Side-chain swaps in a minibinder against a bacterial rhodanese domain-containing protein

The surface this binder covers is a patchwork of helices and loops, with exposed tyrosines and both basic and acidic side chains. It belongs to a bacterial rhodanese domain-containing protein, and the 63-residue minibinder meets it with its first helix, a loop and its fourth helix. All structures and binding effects described here come from prediction, not measurement.

Target sequence: MPSPQDYAGDVTPQDAYAAVRDDPHALLVDVRTAAEWSYVGTPDLSDAGKRAVLVEWQRYPSGEVNERFVEDLRSAADVGEGTPLYFLCRSGVRSKAAAAAVTAAGLGPAYNILEGFEGPHDDEGHRTVAGWKVAGLPWRQG

Starting binder: HMPLPELLFYLYYRRSVEEALRVLREHAGTEEAALALVRAYNPDDDRSVSDVSEKDVRRFWAQ

The two are predicted to dock like this:
């Protein structure tokens, strides 16, 4: 049963990468924690001449929501009127909330990247099923 | 100096799950204590703080 979305829509990692590559105004916003950026790795957008915009949605390790998220985003990037924004987290949960917050603030269109950077755990407790990395999209660890 | 959950996170992603588990065993001492720490560090699938799983712990202690 479909639910109304508080943002422009969900996209796959592949579609988000293509959109950011092909639209000079589009931005990818990685809303994971600094620990995740440092230890897990980050999307590599260098083939598109871009860098992911890095703004935490929640603090590490407390999990507290960043009450300055929209302000921090505006400070970290040139977010003009109608700038398409593609939000990435680990598995698609934090990024959905971030896309909604940005939309409520009058920015966007905002998209949620399904499956995130690493996706969900498999039955062995490892992240092997889905996401940016599993899709074979460019990324770097350090 | 790195707190334990962050050290486990670093070891898991930059070294190996085996090294993370050895450090966890040194701190926890028992399987029960290690499971309690892992549950506390990883409250849900999206926000895991260390990414060491309960299955990793059980498998490691069974060796």
């Amino acid at each position: 049963m479909p639910s109304p979305q508080d943002y422009a829509g969900d996209v796959t990692p592949q579609d988000a990468y293509a959109a950011v590559r092909d639209d000079p105004h589009a931005l990818l916003v990685d809303v994971r924690t600094a620990a995740e950026w440092s230890y897990v790795g980050t999307p590599d957008l260098s083939d598109a001449g871009k860098r992911a915009v890095l703004v935490e949605w929640q603090r590490y390790p407390s999990g507290e929501v960043n009450e300055r998220f929209v302000e921090d985003l505006r400070s970290a990037a040139d977010v003009g009127e109608g700038t398409p924004l593609y939000f990435l987290c680990r598995s698609g949960v934090r990024s959905k909330a971030a896309a909604a917050a940005v939309t409520a603030a009058g920015l966007g269109p905002a998209y949620n990247i399904l499956e995130g950077f690493e996706g969900p755990h498999d039955d062995e407790g490892h992240r092997t099923v889905a996401g940016w990395k599993v899709a074979g999209l460019p990324w770097r660890q350090g | 100096h790195m707190p334990l959950p962050e050290l486990l996170f670093y070891l898991y992603y930059r070294r190996s799950v085996e090294e993370a588990l050895r450090v966890l065993r040194e701190h926890a001492g028992t399987e029960e204590a290690a499971l309690a720490l892992v549950r506390a560090y990883n409250p849900d699938d999206d926000r895991s703080v260390s990414d060491v799983s309960e299955k990793d712990v059980r498998r490691f202690w069974a060796q």

Each mutant carries one swap in the binder and is compared with the parent sequence, meaning the best design so far.

Problem: What does D51E, in the binder's loop, do?

Solution: The mutant ranks higher and becomes the parent sequence. D51 forms a salt bridge with target R127 and a hydrogen bond to target H121, but sits near the like charge of target E118. Glutamate keeps both bonds, avoids that close approach and adds a salt bridge to target R90. Its extra reach probably suits these arginines.

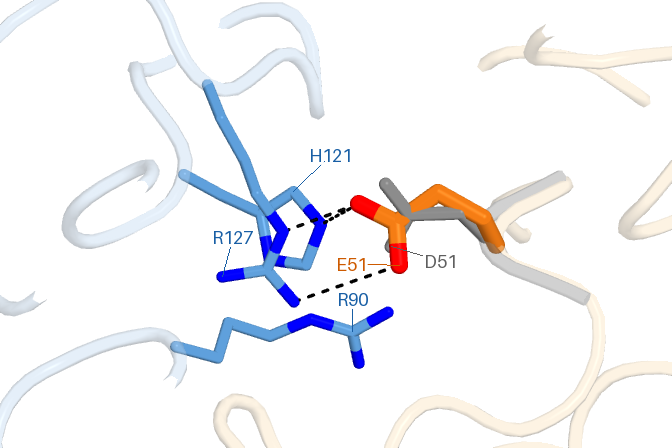
D51E with target R90, H121 and R127, showing the old side chain in gray, the new in orange and target residues in blue. Throughout, dashed lines are the polar contacts of just the one model drawn; some don't hold up in repeat predictions, and the text doesn't count them.

Problem: How does Y13P, in the first helix, fare?

Solution: It ranks far lower. Y13 lies against target Y39, V40 and E118 and hydrogen-bonds to E118 and Q141, whereas the mutant cannot be placed reliably. Proline removes the aromatic ring and probably disturbs the helix.

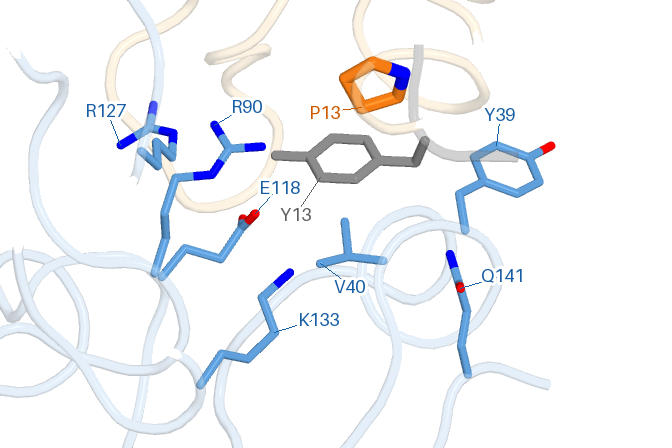
Y13P laid onto the parent's pose, with target Y39, V40, E118 and Q141.

Problem: What follows from the loop swap D46Q?

Solution: It is predicted to be tolerated, and the parent sequence stays. Glutamine gives up the salt bridge to target R94 and bonds involving backbone atoms, yet still hydrogen-bonds to target S91 and touches V93. The charge appears dispensable.

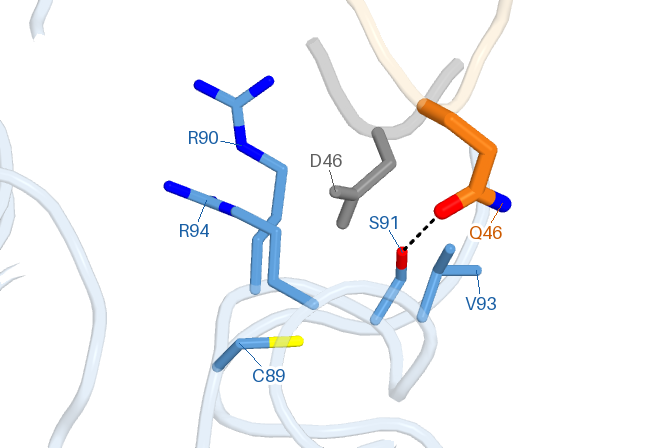
D46Q with target S91, V93 and R94.

Problem: Does the neighbouring swap D45G change the ranking?

Solution: Hardly, and it is not kept. Glycine loses the contacts with target H121 and the salt bridge to target R127, retaining only a hydrogen bond from its backbone to R127. Despite its contacts, the aspartate side chain seems to add little.

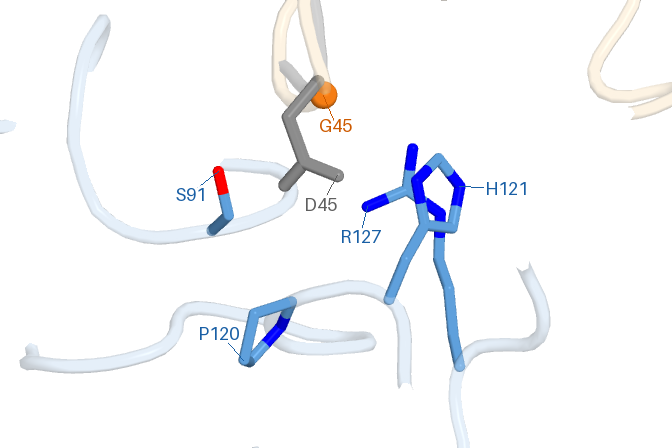
D45G with target H121 and R127.

Problem: What is expected of R59Y, in the fourth helix?

Solution: The mutant is expected to be a weaker binder. Arginine forms a salt bridge with target E124, while tyrosine finds no lasting partner, and binder D56 loses its bond to target H126. Positive charge probably suits this acidic target loop.

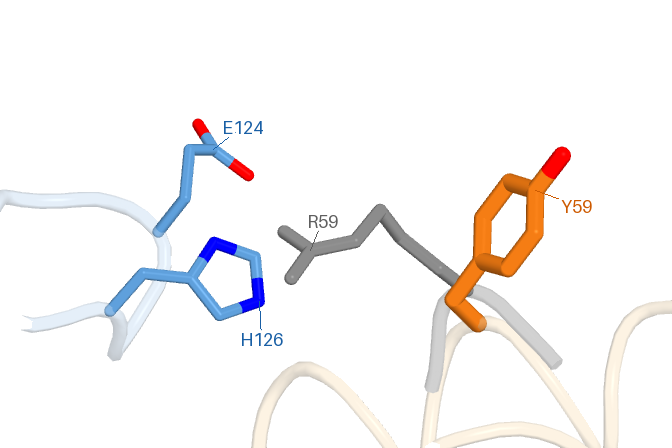
R59Y with target E124 and H126.

Problem: Where does R14L, in the first helix, rank?

Solution: About level with the parent sequence, which stays. Leucine cannot make arginine's hydrogen bond to the backbone of target S38, but still rests against target Y39 and Q141. This suggests that packing matters more here than that bond.

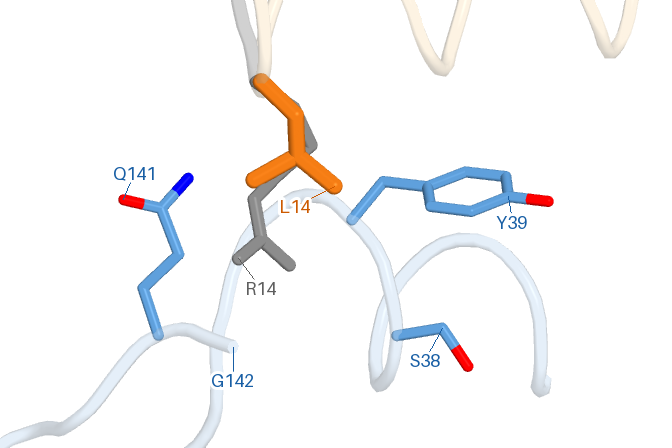
R14L with target S38, Y39 and Q141.

Problem: How does the first helix take Y13W?

Solution: The modelled interface deteriorates sharply. Tryptophan still touches target Y39, V40 and E118, but the hydrogen bonds to E118 and Q141 disappear, and binder R14 loses its packing against target Y39 and Q141. The site seems to favor tyrosine's size and hydroxyl.

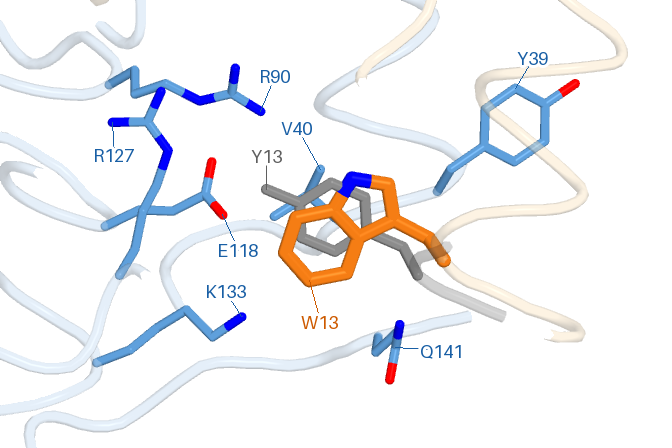
Y13W with target Y39, V40, E118 and Q141.

Problem: What happens with R14K in that helix?

Solution: The ranking is essentially unchanged, so arginine stays. Lysine loses the bond to target S38 and the contact with Q141 but, like leucine, still reaches target Y39, which may be enough.

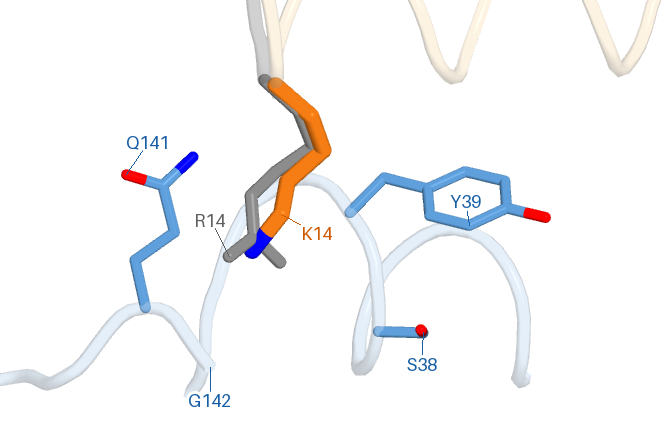
R14K with target S38, Y39 and Q141.

Problem: How does V49L, in the loop, compare?

Solution: It is predicted to be advantageous and is carried forward. Like valine, leucine sits against target Y60 and P61 and bonds to Y60 through its backbone. Elsewhere, the backbones of binder P5 and E6 gain hydrogen bonds to target Y60, and binder R47 gains one to target P61. The larger hydrophobic side chain may fit these rings more snugly.

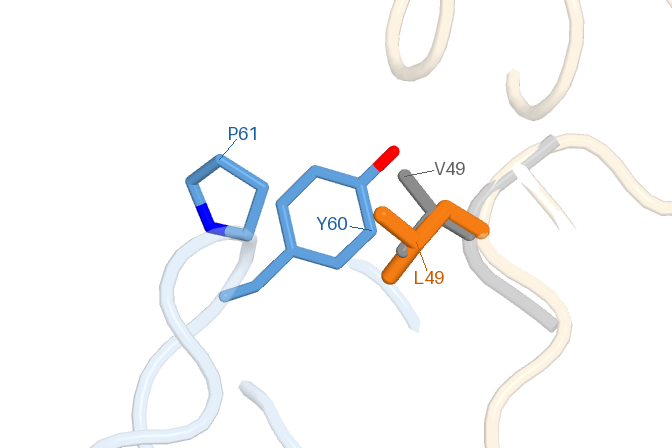
V49L with target Y60 and P61.

Problem: What does the charge reversal E6K do in the first helix?

Solution: It is predicted to be severely damaging. Both side chains lie along target Y39 and Y60, but only glutamate hydrogen-bonds to Y39, and several bonds elsewhere also vanish. Lysine's side chain cannot accept a hydrogen bond, which may explain the drop.

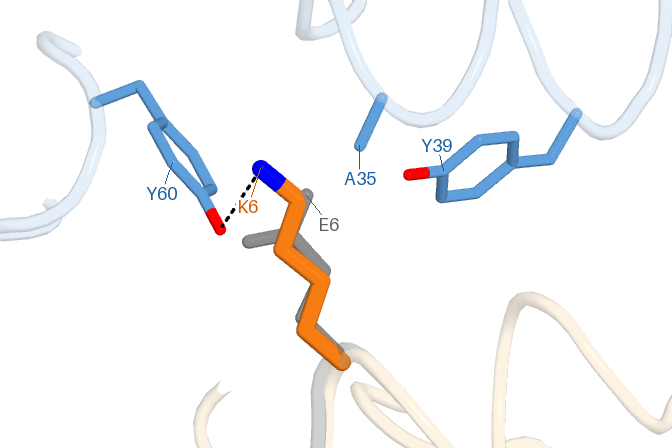
E6K with target A35, Y39 and Y60.

Problem: What is the effect of R14T, further along that helix?

Solution: This mutant ranks far lower. Arginine's contacts with target S38, Y39 and Q141 go, and threonine makes no stable replacement. Since leucine and lysine are tolerated, the likely trouble is a short, beta-branched side chain that misses Y39 and suits helices poorly.

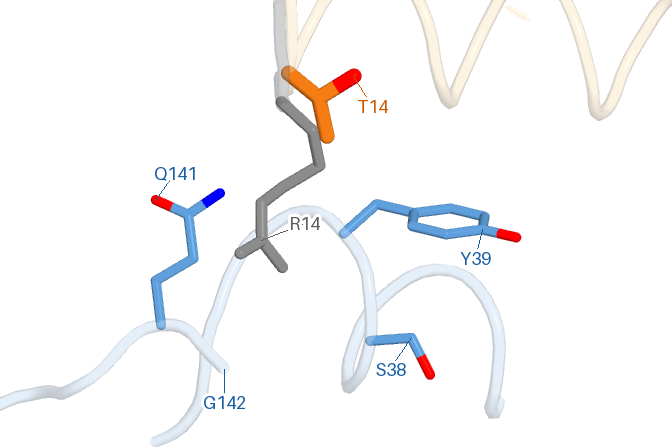
R14T with target S38, Y39 and Q141.

Problem: How does the loop respond to D46P?

Solution: A much weaker binder is expected. Proline merely touches target R94, losing the salt bridge there, the hydrogen bonds to target R90 and S91, and the contact with V93. Given that glutamine is tolerated, lost hydrogen bonding or a constrained backbone is a likelier cause than lost charge.

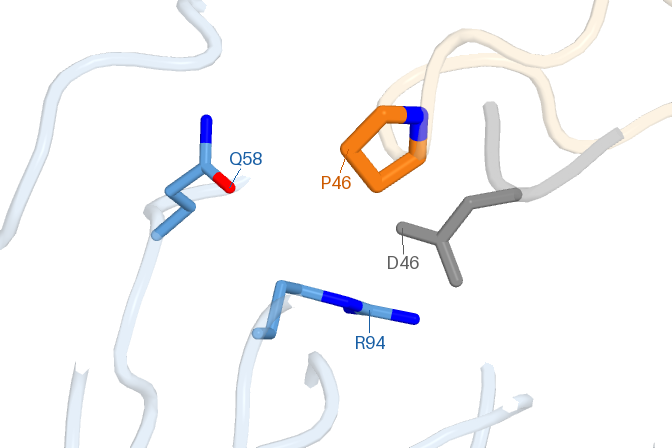
D46P, with the parent binder laid onto the mutant's pose, beside target Q58 and R94.

Problem: What comes of E6F, in the first helix?

Solution: The modelled interface deteriorates greatly. Phenylalanine leans on target Y60 and P61, giving up glutamate's contact with Y39 and the hydrogen bonds to Y39 and Y60. As with lysine, the missing acceptor may be responsible.

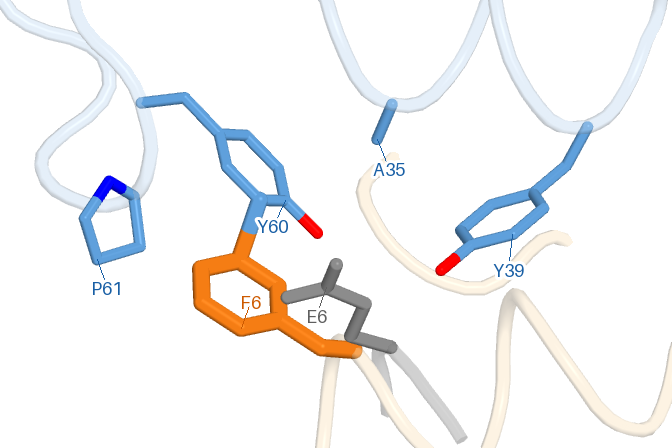
E6F with target Y39, Y60 and P61.

Problem: How does F9A, a turn along the same helix, fare?

Solution: It is predicted to be highly damaging. Phenylalanine covers target A35, E36, Y39 and V40, whereas alanine only grazes Y39, and binder L49 loses touch with target P61. Removing the ring probably leaves a gap over this largely nonpolar patch.

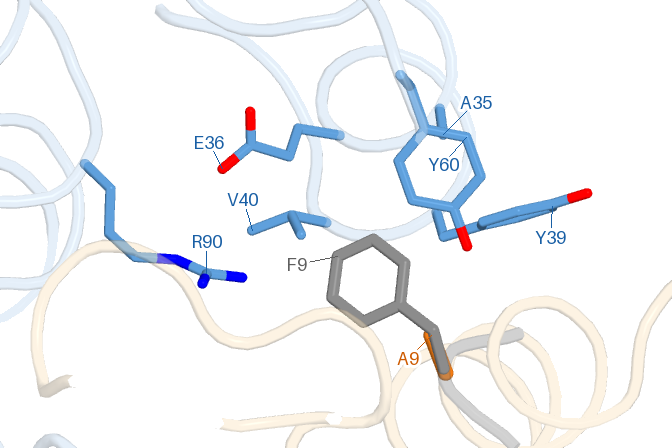
F9A with target A35, E36, Y39 and V40.

Problem: Where does the loop swap R47Y rank?

Solution: Higher, and it joins the parent sequence. Arginine offers only a hydrogen bond to the backbone of target P61. Tyrosine bonds to the target backbone at R59, P61 and G63 and nestles among target T33, Q58, R59, G63 and R94. A rigid ring with a polar tip seems well matched to this niche lined by backbone groups.

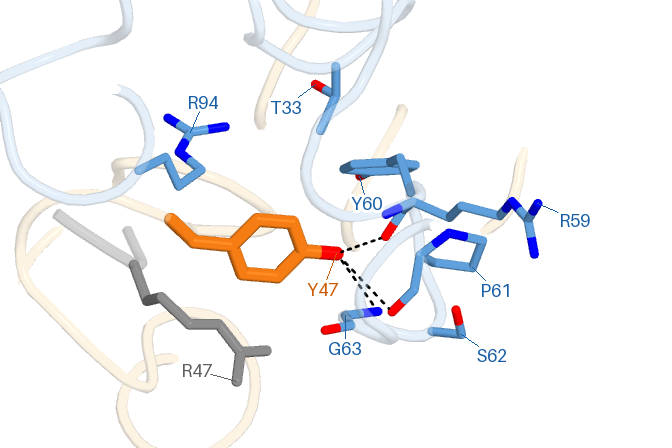
R47Y with target T33, R59, P61, G63 and R94.

Problem: What does V17E, in the second helix, do?

Solution: The ranking barely moves, and valine stays. V17 has no persistent partner on the target, while glutamate forms a hydrogen bond to target H126. That added bond appears to bring little net benefit.

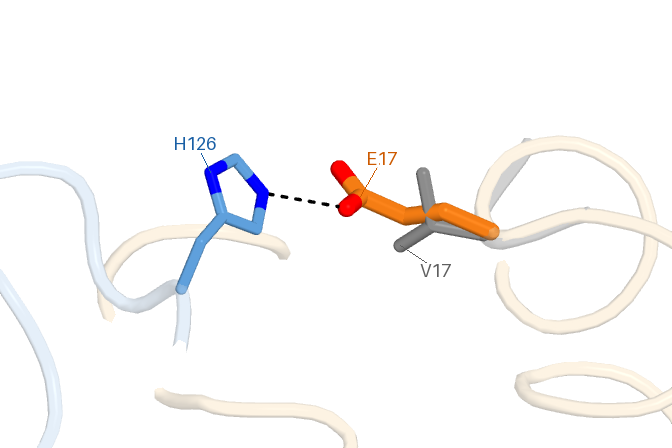
V17E with target H126.

Problem: How does E6F compare now that the parent sequence carries Y47?

Solution: Once more, a far weaker binder is expected. This time phenylalanine rests against target A35, Y39 and Y60 and keeps the bond from its backbone to Y60, but glutamate's hydrogen bond to Y39 is still lost. Every swap tried here shares that loss, suggesting that packing cannot replace the bond.

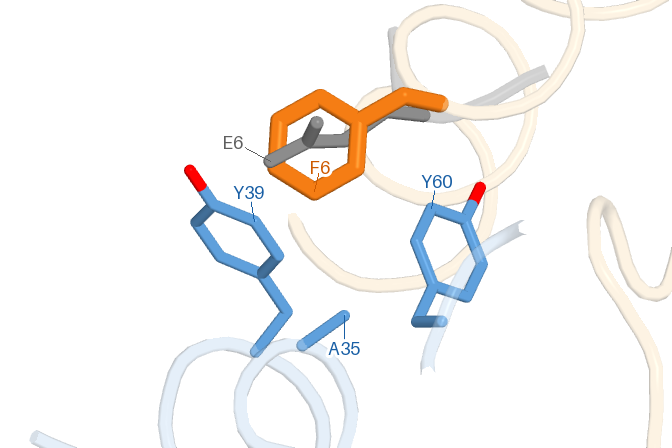
E6F with target A35, Y39 and Y60.

Problem: What follows from R15Q, in the first helix?

Solution: It is predicted to be tolerated, with no gain, and is not kept. Neither arginine nor glutamine makes lasting contact with the target, which probably explains the unchanged ranking.

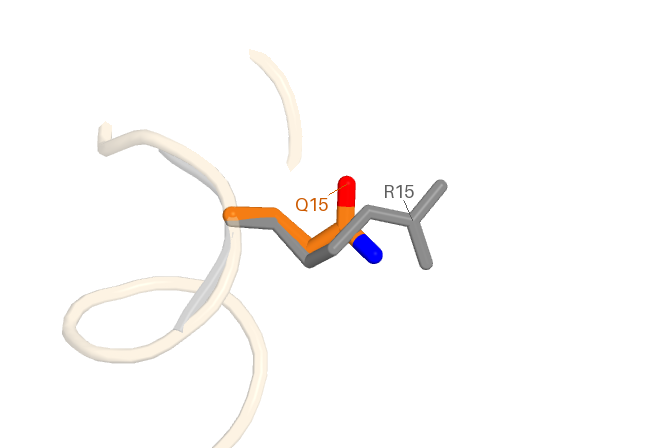
R15Q, with no target residue close enough to be drawn.

The best design overall is D51E+V49L+R47Y. It ranks far higher than the starting binder, and its interface is predicted with confidence.

Final binder: HMPLPELLFYLYYRRSVEEALRVLREHAGTEEAALALVRAYNPDDDYSLSEVSEKDVRRFWAQ

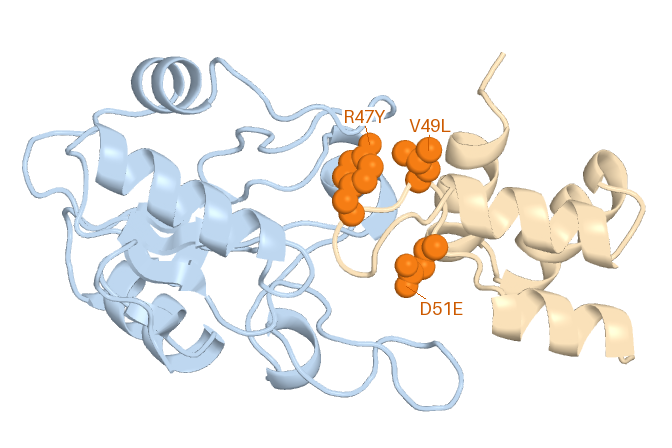
The whole final complex, with the target in pale blue, the binder in pale orange and the side chains changed by D51E+V49L+R47Y as orange spheres.

Against this target, the predictions favor a first helix fitted closely around target Y39. On the binder, that means glutamate at 6 to hydrogen-bond to Y39, phenylalanine at 9 to cover the adjoining patch, and tyrosine at 13 to combine packing with a bond to target E118. Position 14 calls for a side chain that reaches Y39, such as arginine, lysine or leucine.

In the binder's loop, they favor tyrosine at 47 to engage the target backbone, leucine at 49 against target Y60 and P61, and glutamate at 51 between target R90 and R127. Position 46 suits a polar side chain that bonds to target S91, and in the fourth helix, arginine at 59 suits target E124. Binder positions 15, 17 and 45 tolerate the swaps tried.

The predictions argue against proline at 13 or 46, tryptophan at 13, lysine or phenylalanine at 6, alanine at 9, threonine at 14 and tyrosine at 59.